# Mutating a minibinder against an Amborella lipid transfer family protein

The target is a bifunctional inhibitor/plant lipid transfer protein/seed storage helical domain-containing protein from Amborella trichopoda, possibly a single domain of it.

Target sequence: MKIPYFSVLLSFVLLVSSGLPSANGACDISTLTPCGSAFYNSQPPTPTCCSRLLDQQSCYCQYLKDPRYSGIINSPNGKSILRACKVPIPRC

Starting minibinder, 84 residues: SKSKEVEEFIQELENILQNNVEKVDNKTLQKLVKKVKKVLKEAGKLTEEAEEALEILEKLAKKAKNPEFIKFVIAMLIALLEKA

Folding the sequences together gives this model.
């Protein structure tokens, strides 16, 4: 019957969608805007900035490969903020 | 699925970031932030989160003097347009 494999296909699609929160957990570097003052002046990052950096830590390899973003992540100020927030820098 | 206007503005910001960032002064940067807000609003994509980010960037743009910081602001503007 067609219903059994349709249910299997639908379940697989739902699992892929639920297990891939691209719409909600997608990499979005604009969430790092609260880090701007710490990035600019080497001031201690705010708790909001550090929380955003921790949330995005799986995204850093993607950012490092993008020439629009790599320069801010690799900068002296960018590295200083990551160290201050105790965010591990993944090796790409 | 981005409008032509959004895609053209992303390309403009990318060109500035690659080629002209040292020529961007605070006044130009403030105009770029305001233009992103206008473009997102006209596209119906100015979410509460985007508006909050743009408020931060407006304040930062008034103080921007070094290329690293100007690059940060422009990168955030590109990211806001990309997610629209």
């Amino acid at each position: 019957m067609k219903i059994p494999y349709f249910s299997v296909l639908l379940s697989f699609v739902l699992l892929v969608s639920s297990g891939l929160p691209s719409a909600n957990g997608a990499c979005d570097i604009s969430t790092l805007t609260p880090c701007g003052s710490a990035f600019y002046n080497s001031q201690p990052p705010t708790p909001t900035c550090c929380s955003r950096l921790l949330d995005q830590q799986s995204c850093y390899c993607q950012y490092l490969k993008d020439p629009r973003y790599s320069g801010i992540i690799n900068s002296p100020n960018g590295k200083s903020i990551l160290r201050a927030c105790k965010v591990p820098i993944p090796r790409c | 699925s981005k409008s032509k206007e959004v895609e053209e503005f992303i390309q403009e910001l990318e060109n500035i970031l690659q080629n002209n960032v040292e020529k961007v002064d605070n006044k130009t940067l403030q105009k770029l932030v305001k233009k992103v807000k206008k473009v997102l609003k006209e596209a119906g994509k100015l979410t509460e989160e985007a508006e909050e980010a743009l408020e931060i960037l407006e304040k930062l743009a008034k103080k921007a003097k070094n290329p690293e910081f100007i690059k940060f602001v422009i990168a955030m503007l590109i990211a806001l347009l990309e997610k629209a």

The site comprises a mostly helical stretch from target D28 to Y40 and a neighbouring patch around target P67, R68, Y69, I72 and S75. Binder helix 3 lies along the first, helix 1 reaches target R68, and helix 4 spans both. Residues not marked as the target's belong to the binder.

All structures and binding effects are computed, not measured, and may be mistaken. Each round mutates the parent sequence, meaning the best design so far, and is compared with it.

## Round 1: I10T and E82A

I10 in helix 1 grazes target R68, while E82 in helix 4 packs against that arginine and forms a salt bridge with it. The mutated binder is predicted to bind about the same, so the parent sequence stays.

T10 makes no lasting contact, A82 only brushes target R68, and K83 gains a hydrogen bond to target S30. The lost salt bridge seems dispensable here, perhaps because E14 also pairs with the arginine.

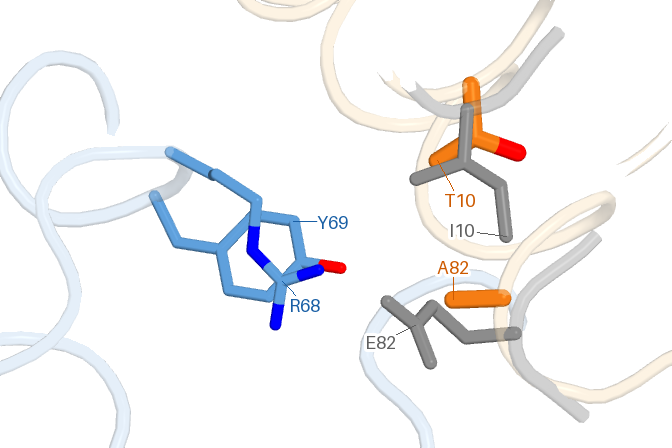
E82A and I10T near target R68 and Y69, with old side chains gray, new ones orange and target residues blue. Only one of the repeated predictions is pictured each time, with dashes for its possible hydrogen bonds; the text follows the consensus of the predictions, so the two can differ.

## Round 2: I56M

I56 in helix 3 rests on target T33. It would seem that I56M leaves predicted affinity about where it was, and it is not kept.

The longer methionine reaches target P34 as well as T33, and K83 again hydrogen-bonds to target S30. These extra contacts apparently add little.

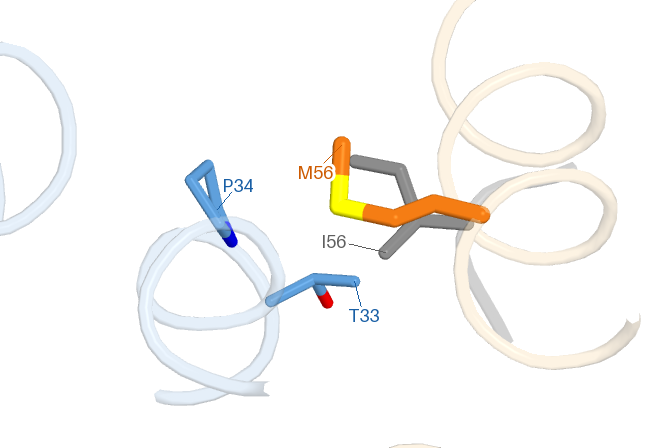
I56M beside target T33 and P34.

## Round 3: I10L and Q11R

Both positions lie in helix 1, where I10 skims target R68 and Q11 has no stable target contact. With these mutations, the modelled binder appears to bind more tightly, and it becomes the parent sequence.

L10 still only skims the arginine, and R11 finds no steady partner. Elsewhere, I78 gains packing against target Y69, and K83 hydrogen-bonds to target S30, as it does in the earlier neutral rounds. Helix 4 may be seated better, but neither mutation can be credited alone.

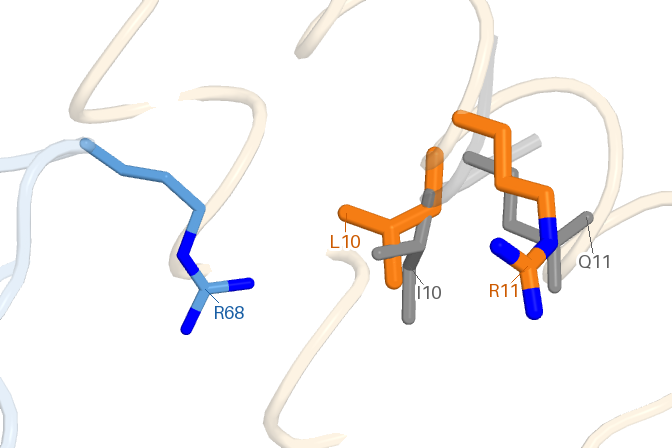
I10L and Q11R with target R68.

## Round 4: K65Q

K65, in the loop before helix 4, lies against target Y40. If K65Q goes ahead, the parent sequence is expected to be roughly matched as a binder, so lysine stays.

Q65 hardly reaches the tyrosine, suggesting that this loop contact contributes little.

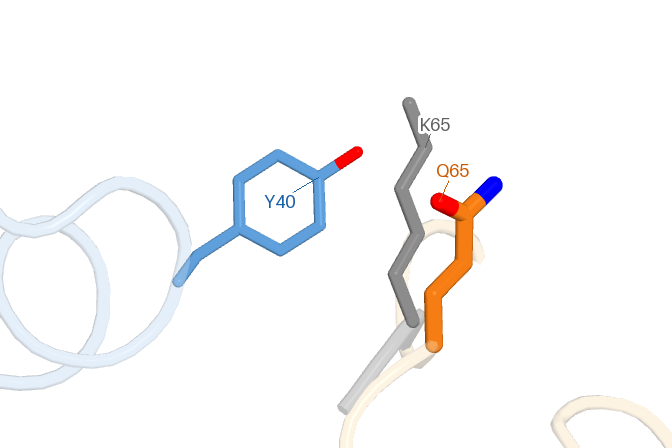
K65Q beside target Y40.

## Round 5: E68M and F72W

In helix 4, E68 packs against and hydrogen-bonds to target S75 and N77, while F72 sits among target T33, G36, F39 and I72. The prediction is a likely poorer binder than the parent sequence, and the pair is dropped.

M68 loses the hydrogen bonds and only grazes target F39 and G71. W72 keeps the same partners, but F69 loses target F39 and I78 loses target Y69. The cost could come from the missing polar bonds, from the larger ring displacing helix 4, or from both.

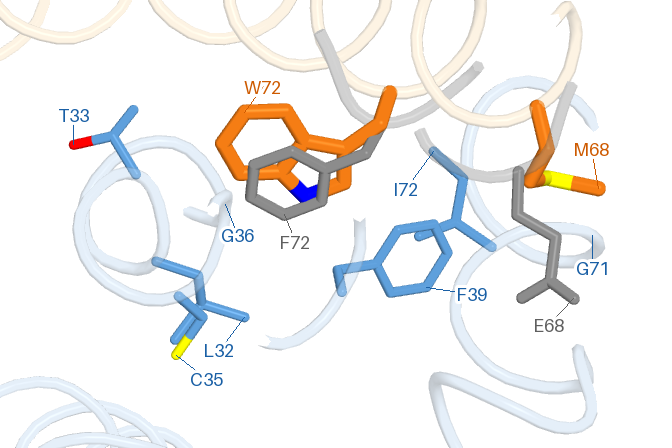
F72W and E68M with target residues including T33, G36, F39, G71 and I72.

## Round 6: F72A

F72 now changes alone, from its helix 4 seat against target T33, G36, F39 and I72. When introduced, F72A severely impairs predicted binding, so phenylalanine stays.

A72 reaches only target F39. Although L60 gains target Y40, E68 loses its hydrogen bonds to target N77 and M76 loses target S30. Because target G36 has no side chain, it probably leaves a hollow that a phenyl ring fills and a methyl group cannot.

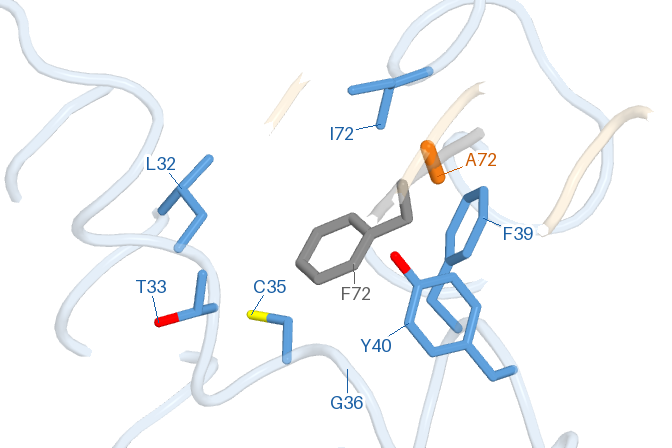
F72A with target residues including T33, G36, F39, Y40 and I72.

## Round 7: L57W and F72L

L57 in helix 3 touches target T33, which F72 also contacts along with target G36, F39 and I72. These mutations make the binder bind far worse in the prediction, and both are discarded.

The variant cannot be placed reliably on the target, so its contacts offer no explanation. Tryptophan may crowd the interface, or leucine may be a poor substitute for the flat ring.

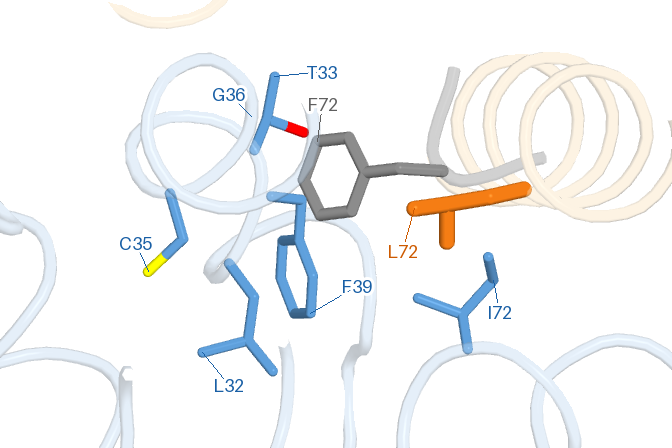
F72L with target residues including T33, G36, F39 and I72.

## Round 8: L57V and K65L

L57 in helix 3 leans on target T33, and loop residue K65 on target Y40. The pair would seem to leave computed affinity lower, and it is not carried forward.

Neither new side chain holds a target contact. Since weakening the loop contact is tolerated in round 4, the shorter valine is the likelier cause, though it is not tested alone.

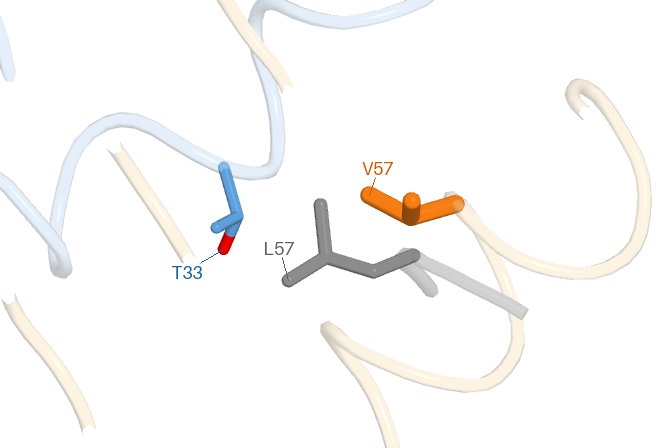
L57V beside target T33.

## Round 9: V21A and N66S

Neither V21 in helix 1 nor N66 in the loop touches the target consistently. With both mutations, the modelled binder appears to bind about as tightly, and the parent sequence stands.

A21 and S66 likewise make no lasting contact, which plausibly explains why smaller side chains are tolerated.

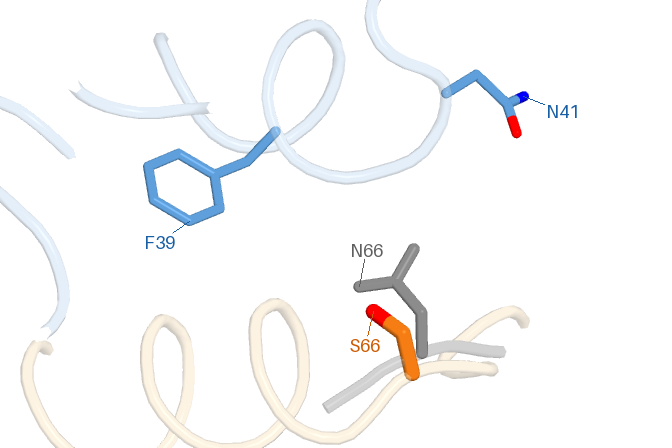
N66S with target F39 and N41.

## Round 10: Q18F

Q18 in helix 1 has no steady partner on the target. With Q18F in place, the parent sequence is predicted to be outperformed, and the variant replaces it.

F18 packs against target P67 and R68, and E68 picks up target P76. An aromatic ring suits the nonpolar face of a proline and the long side chain of an arginine, so the gain may come from covering more of this target loop.

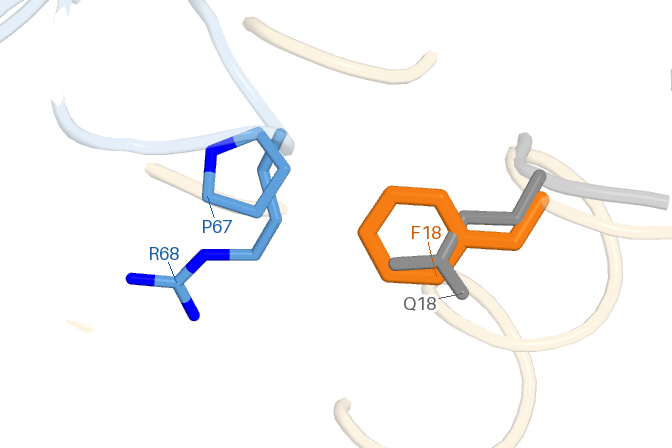
Q18F beside target P67 and R68.

## Round 11: A53I and I56Q

A53 and I56, a turn apart in helix 3, both contact target T33. The computed result is likely on par with the parent sequence, and neither mutation is kept.

Both new residues retain target T33, and I53 adds target S30. E68 trades target P76 for target F39, while E49 comes close to the similarly charged target D28. That repulsion may offset the added packing.

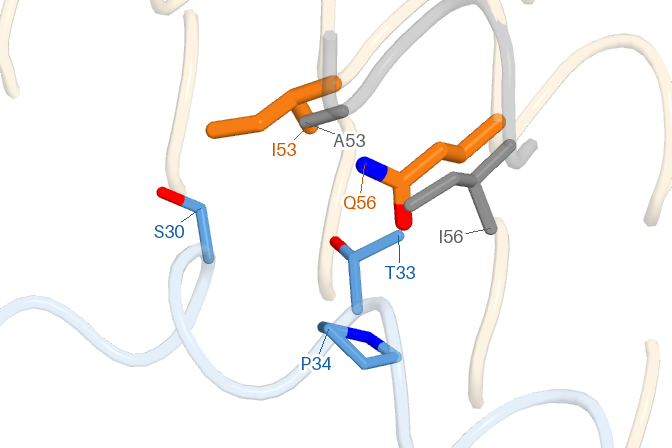
A53I and I56Q with target S30, T33 and P34.

## Round 12: L17K and K83Q

L17 in helix 1 rests against target R68. K83 in helix 4 packs and forms a salt bridge with target D28, and hydrogen-bonds to target S30. Introduced together, the mutations impair predicted binding and are dropped.

K17 still touches target R68, but places a positive charge near another. Q83 keeps the packing on target D28 without either polar bond. I56 gains target P34, while E68 loses contacts along target S75 to N77. Poorer charge matching at either mutated site could explain the loss.

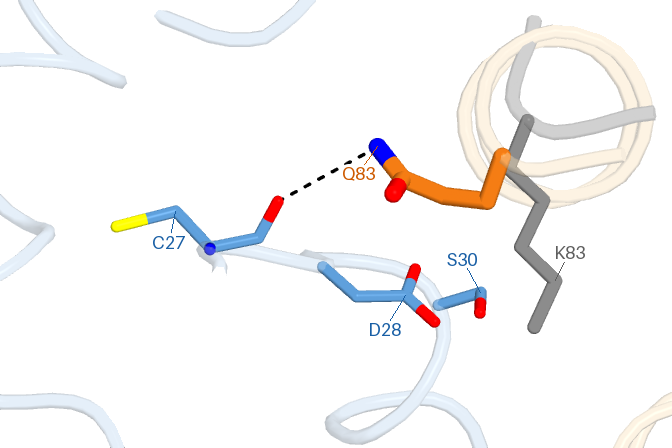
K83Q with target C27, D28 and S30.

## Round 13: K59D

K59 in helix 3 makes no persistent target contact. K59D is predicted to make essentially no difference to binding, and lysine is retained.

D59 also stays clear of the target, so the reversed charge is probably too distant to matter.

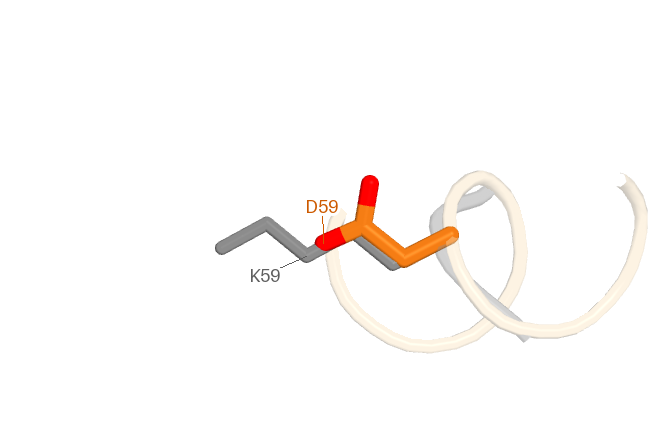
K59D, with no target residue close enough to be drawn.

## Round 14: M76K and A79G

In helix 4, M76 lies against target I29, S30 and T33, and A79 against target S30 and Y69. It would seem that these mutations leave predicted affinity far lower, and both are rejected.

No dependable bound arrangement emerges, so there are no contacts to interpret. Lysine may bury an unpaired charge, while glycine removes a packing methyl group and may loosen the helix.

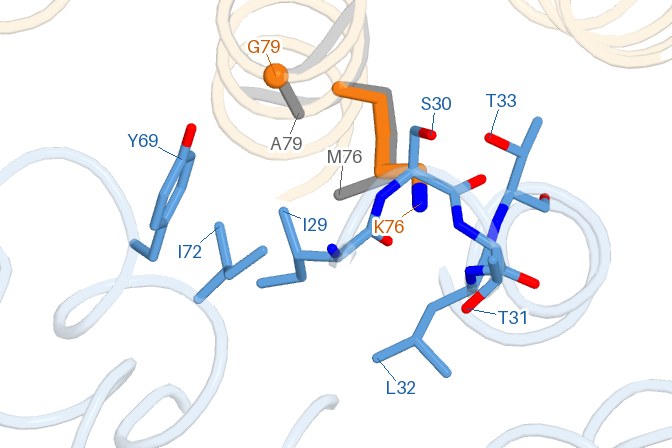
M76K and A79G laid onto the parent sequence's pose, with target residues including I29, S30, T33 and Y69.

## Round 15: F18I and F69A

F18 in helix 1 covers target P67 and R68, and F69 in helix 4 meets target F39 and Y40. With both replaced, the modelled binder appears to bind about as tightly, and the parent sequence is unchanged.

I18 has no stable contact, A69 only brushes target Y40, and E68 loses target P76. The contacts do not explain this tolerance. Either the mutations offset each other, or the packing of F18 matters less than round 10 suggests.

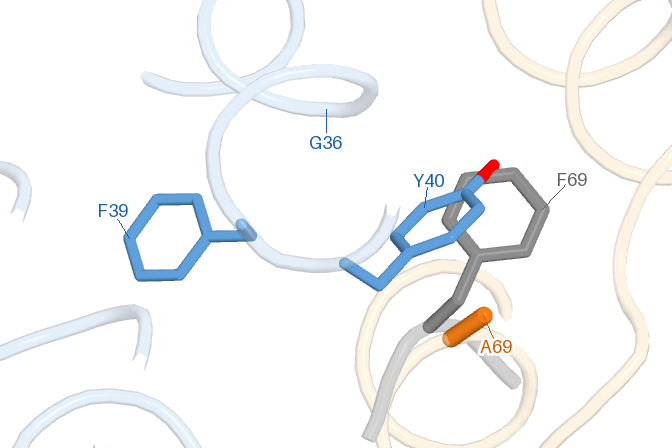
F69A with target G36, F39 and Y40.

## Round 16: A53I

A53, which touches target T33 from helix 3, now changes alone. If A53I goes ahead, the parent sequence is expected to be about equalled, so alanine stays.

As in round 11, I53 adds target S30, E49 approaches target D28, and E68 loses target P76. Gains and losses may again cancel, and the comparison suggests that I56Q is itself close to neutral.

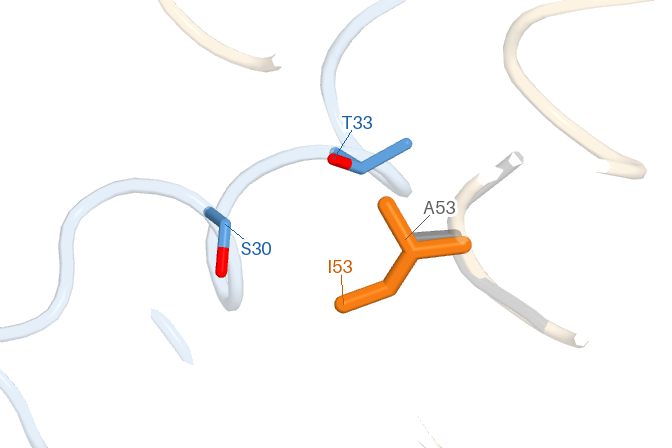
A53I beside target S30 and T33.

## Round 17: K65H

In the current parent sequence, loop residue K65 only grazes target Y40. K65H is predicted to give a comparable binder and is not adopted.

H65 has no consistent target contact, so there seems to be little to lose here.

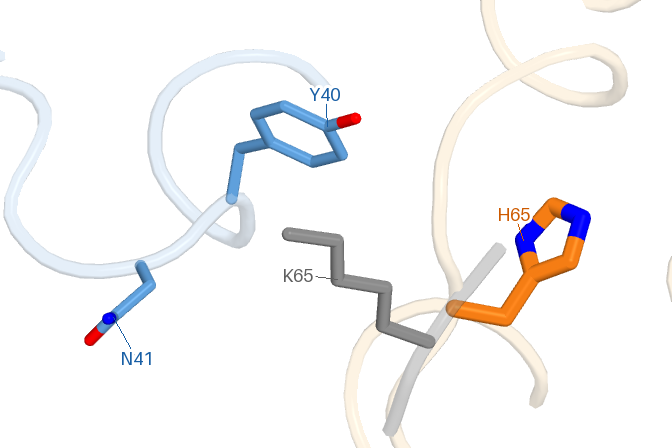
K65H with target Y40 and N41.

## Round 18: F69H and E82D

Near opposite ends of helix 4, F69 contacts target F39 and Y40, and E82 forms a salt bridge with target R68. When introduced, the pair improves predicted binding, and both mutations join the parent sequence.

H69 keeps only target Y40, and the shorter D82 preserves the salt bridge. L60 gains packing and a backbone hydrogen bond with target Y40, I56 gains target P34, and E68 loses contacts along target S75 to N77. The smaller side chains may let helix 3 settle closer, though their contributions cannot be separated.

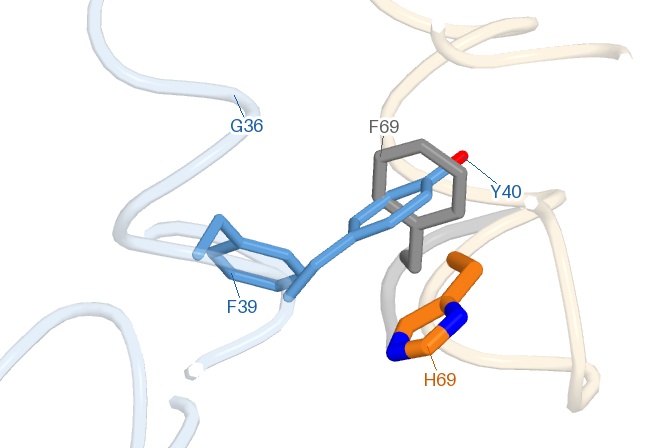
F69H with target G36, F39 and Y40.

## The resulting design

The best design comes from round 18 and carries I10L, Q11R, Q18F, F69H and E82D. It is predicted to bind far better than the start, with a confidently modelled interface.

Final sequence: SKSKEVEEFLRELENILFNNVEKVDNKTLQKLVKKVKKVLKEAGKLTEEAEEALEILEKLAKKAKNPEHIKFVIAMLIALLDKA

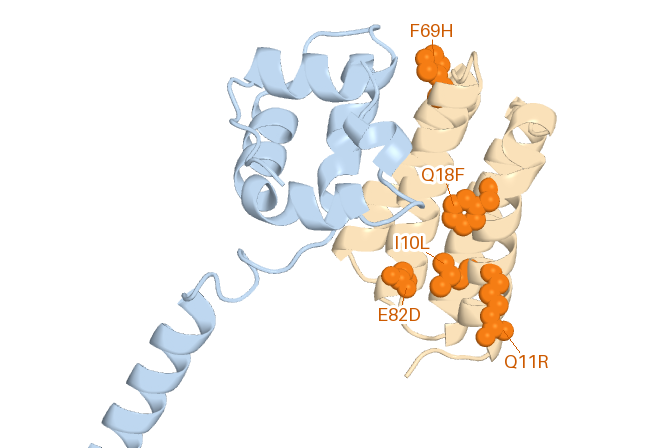
The whole final complex, with the target pale blue, the binder pale orange and side chains that differ from the start as orange spheres.

## What this target wants from a binder

The predictions favor a hydrophobic centre on helix 4. The clearest case is phenylalanine at binder position 72, against target G36, F39 and I72. Alanine there is very costly, and leucine and tryptophan each appear in poorer double mutants. Paired mutations also support keeping M76 and A79 around target S30, and L57 on target T33.

At the edges, the predictions favor complementary charges: K83 by target D28, and E14 and D82 by target R68, although the acid at 82 seems dispensable in one pairing. Nonpolar L17 also suits that arginine. Phenylalanine at 18 is preferred to glutamine, though isoleucine is tolerated alongside F69A. L10 with R11, and H69 with D82, are favored as pairs.

The changes tried at binder positions 21, 53, 56, 59, 65 and 66 bring no predicted gain, even when they add contacts. The models argue against shrinking F72, resizing L57, putting charge or glycine into the hydrophobic centre, and combining a lysine beside target R68 with loss of the salt bridge to target D28.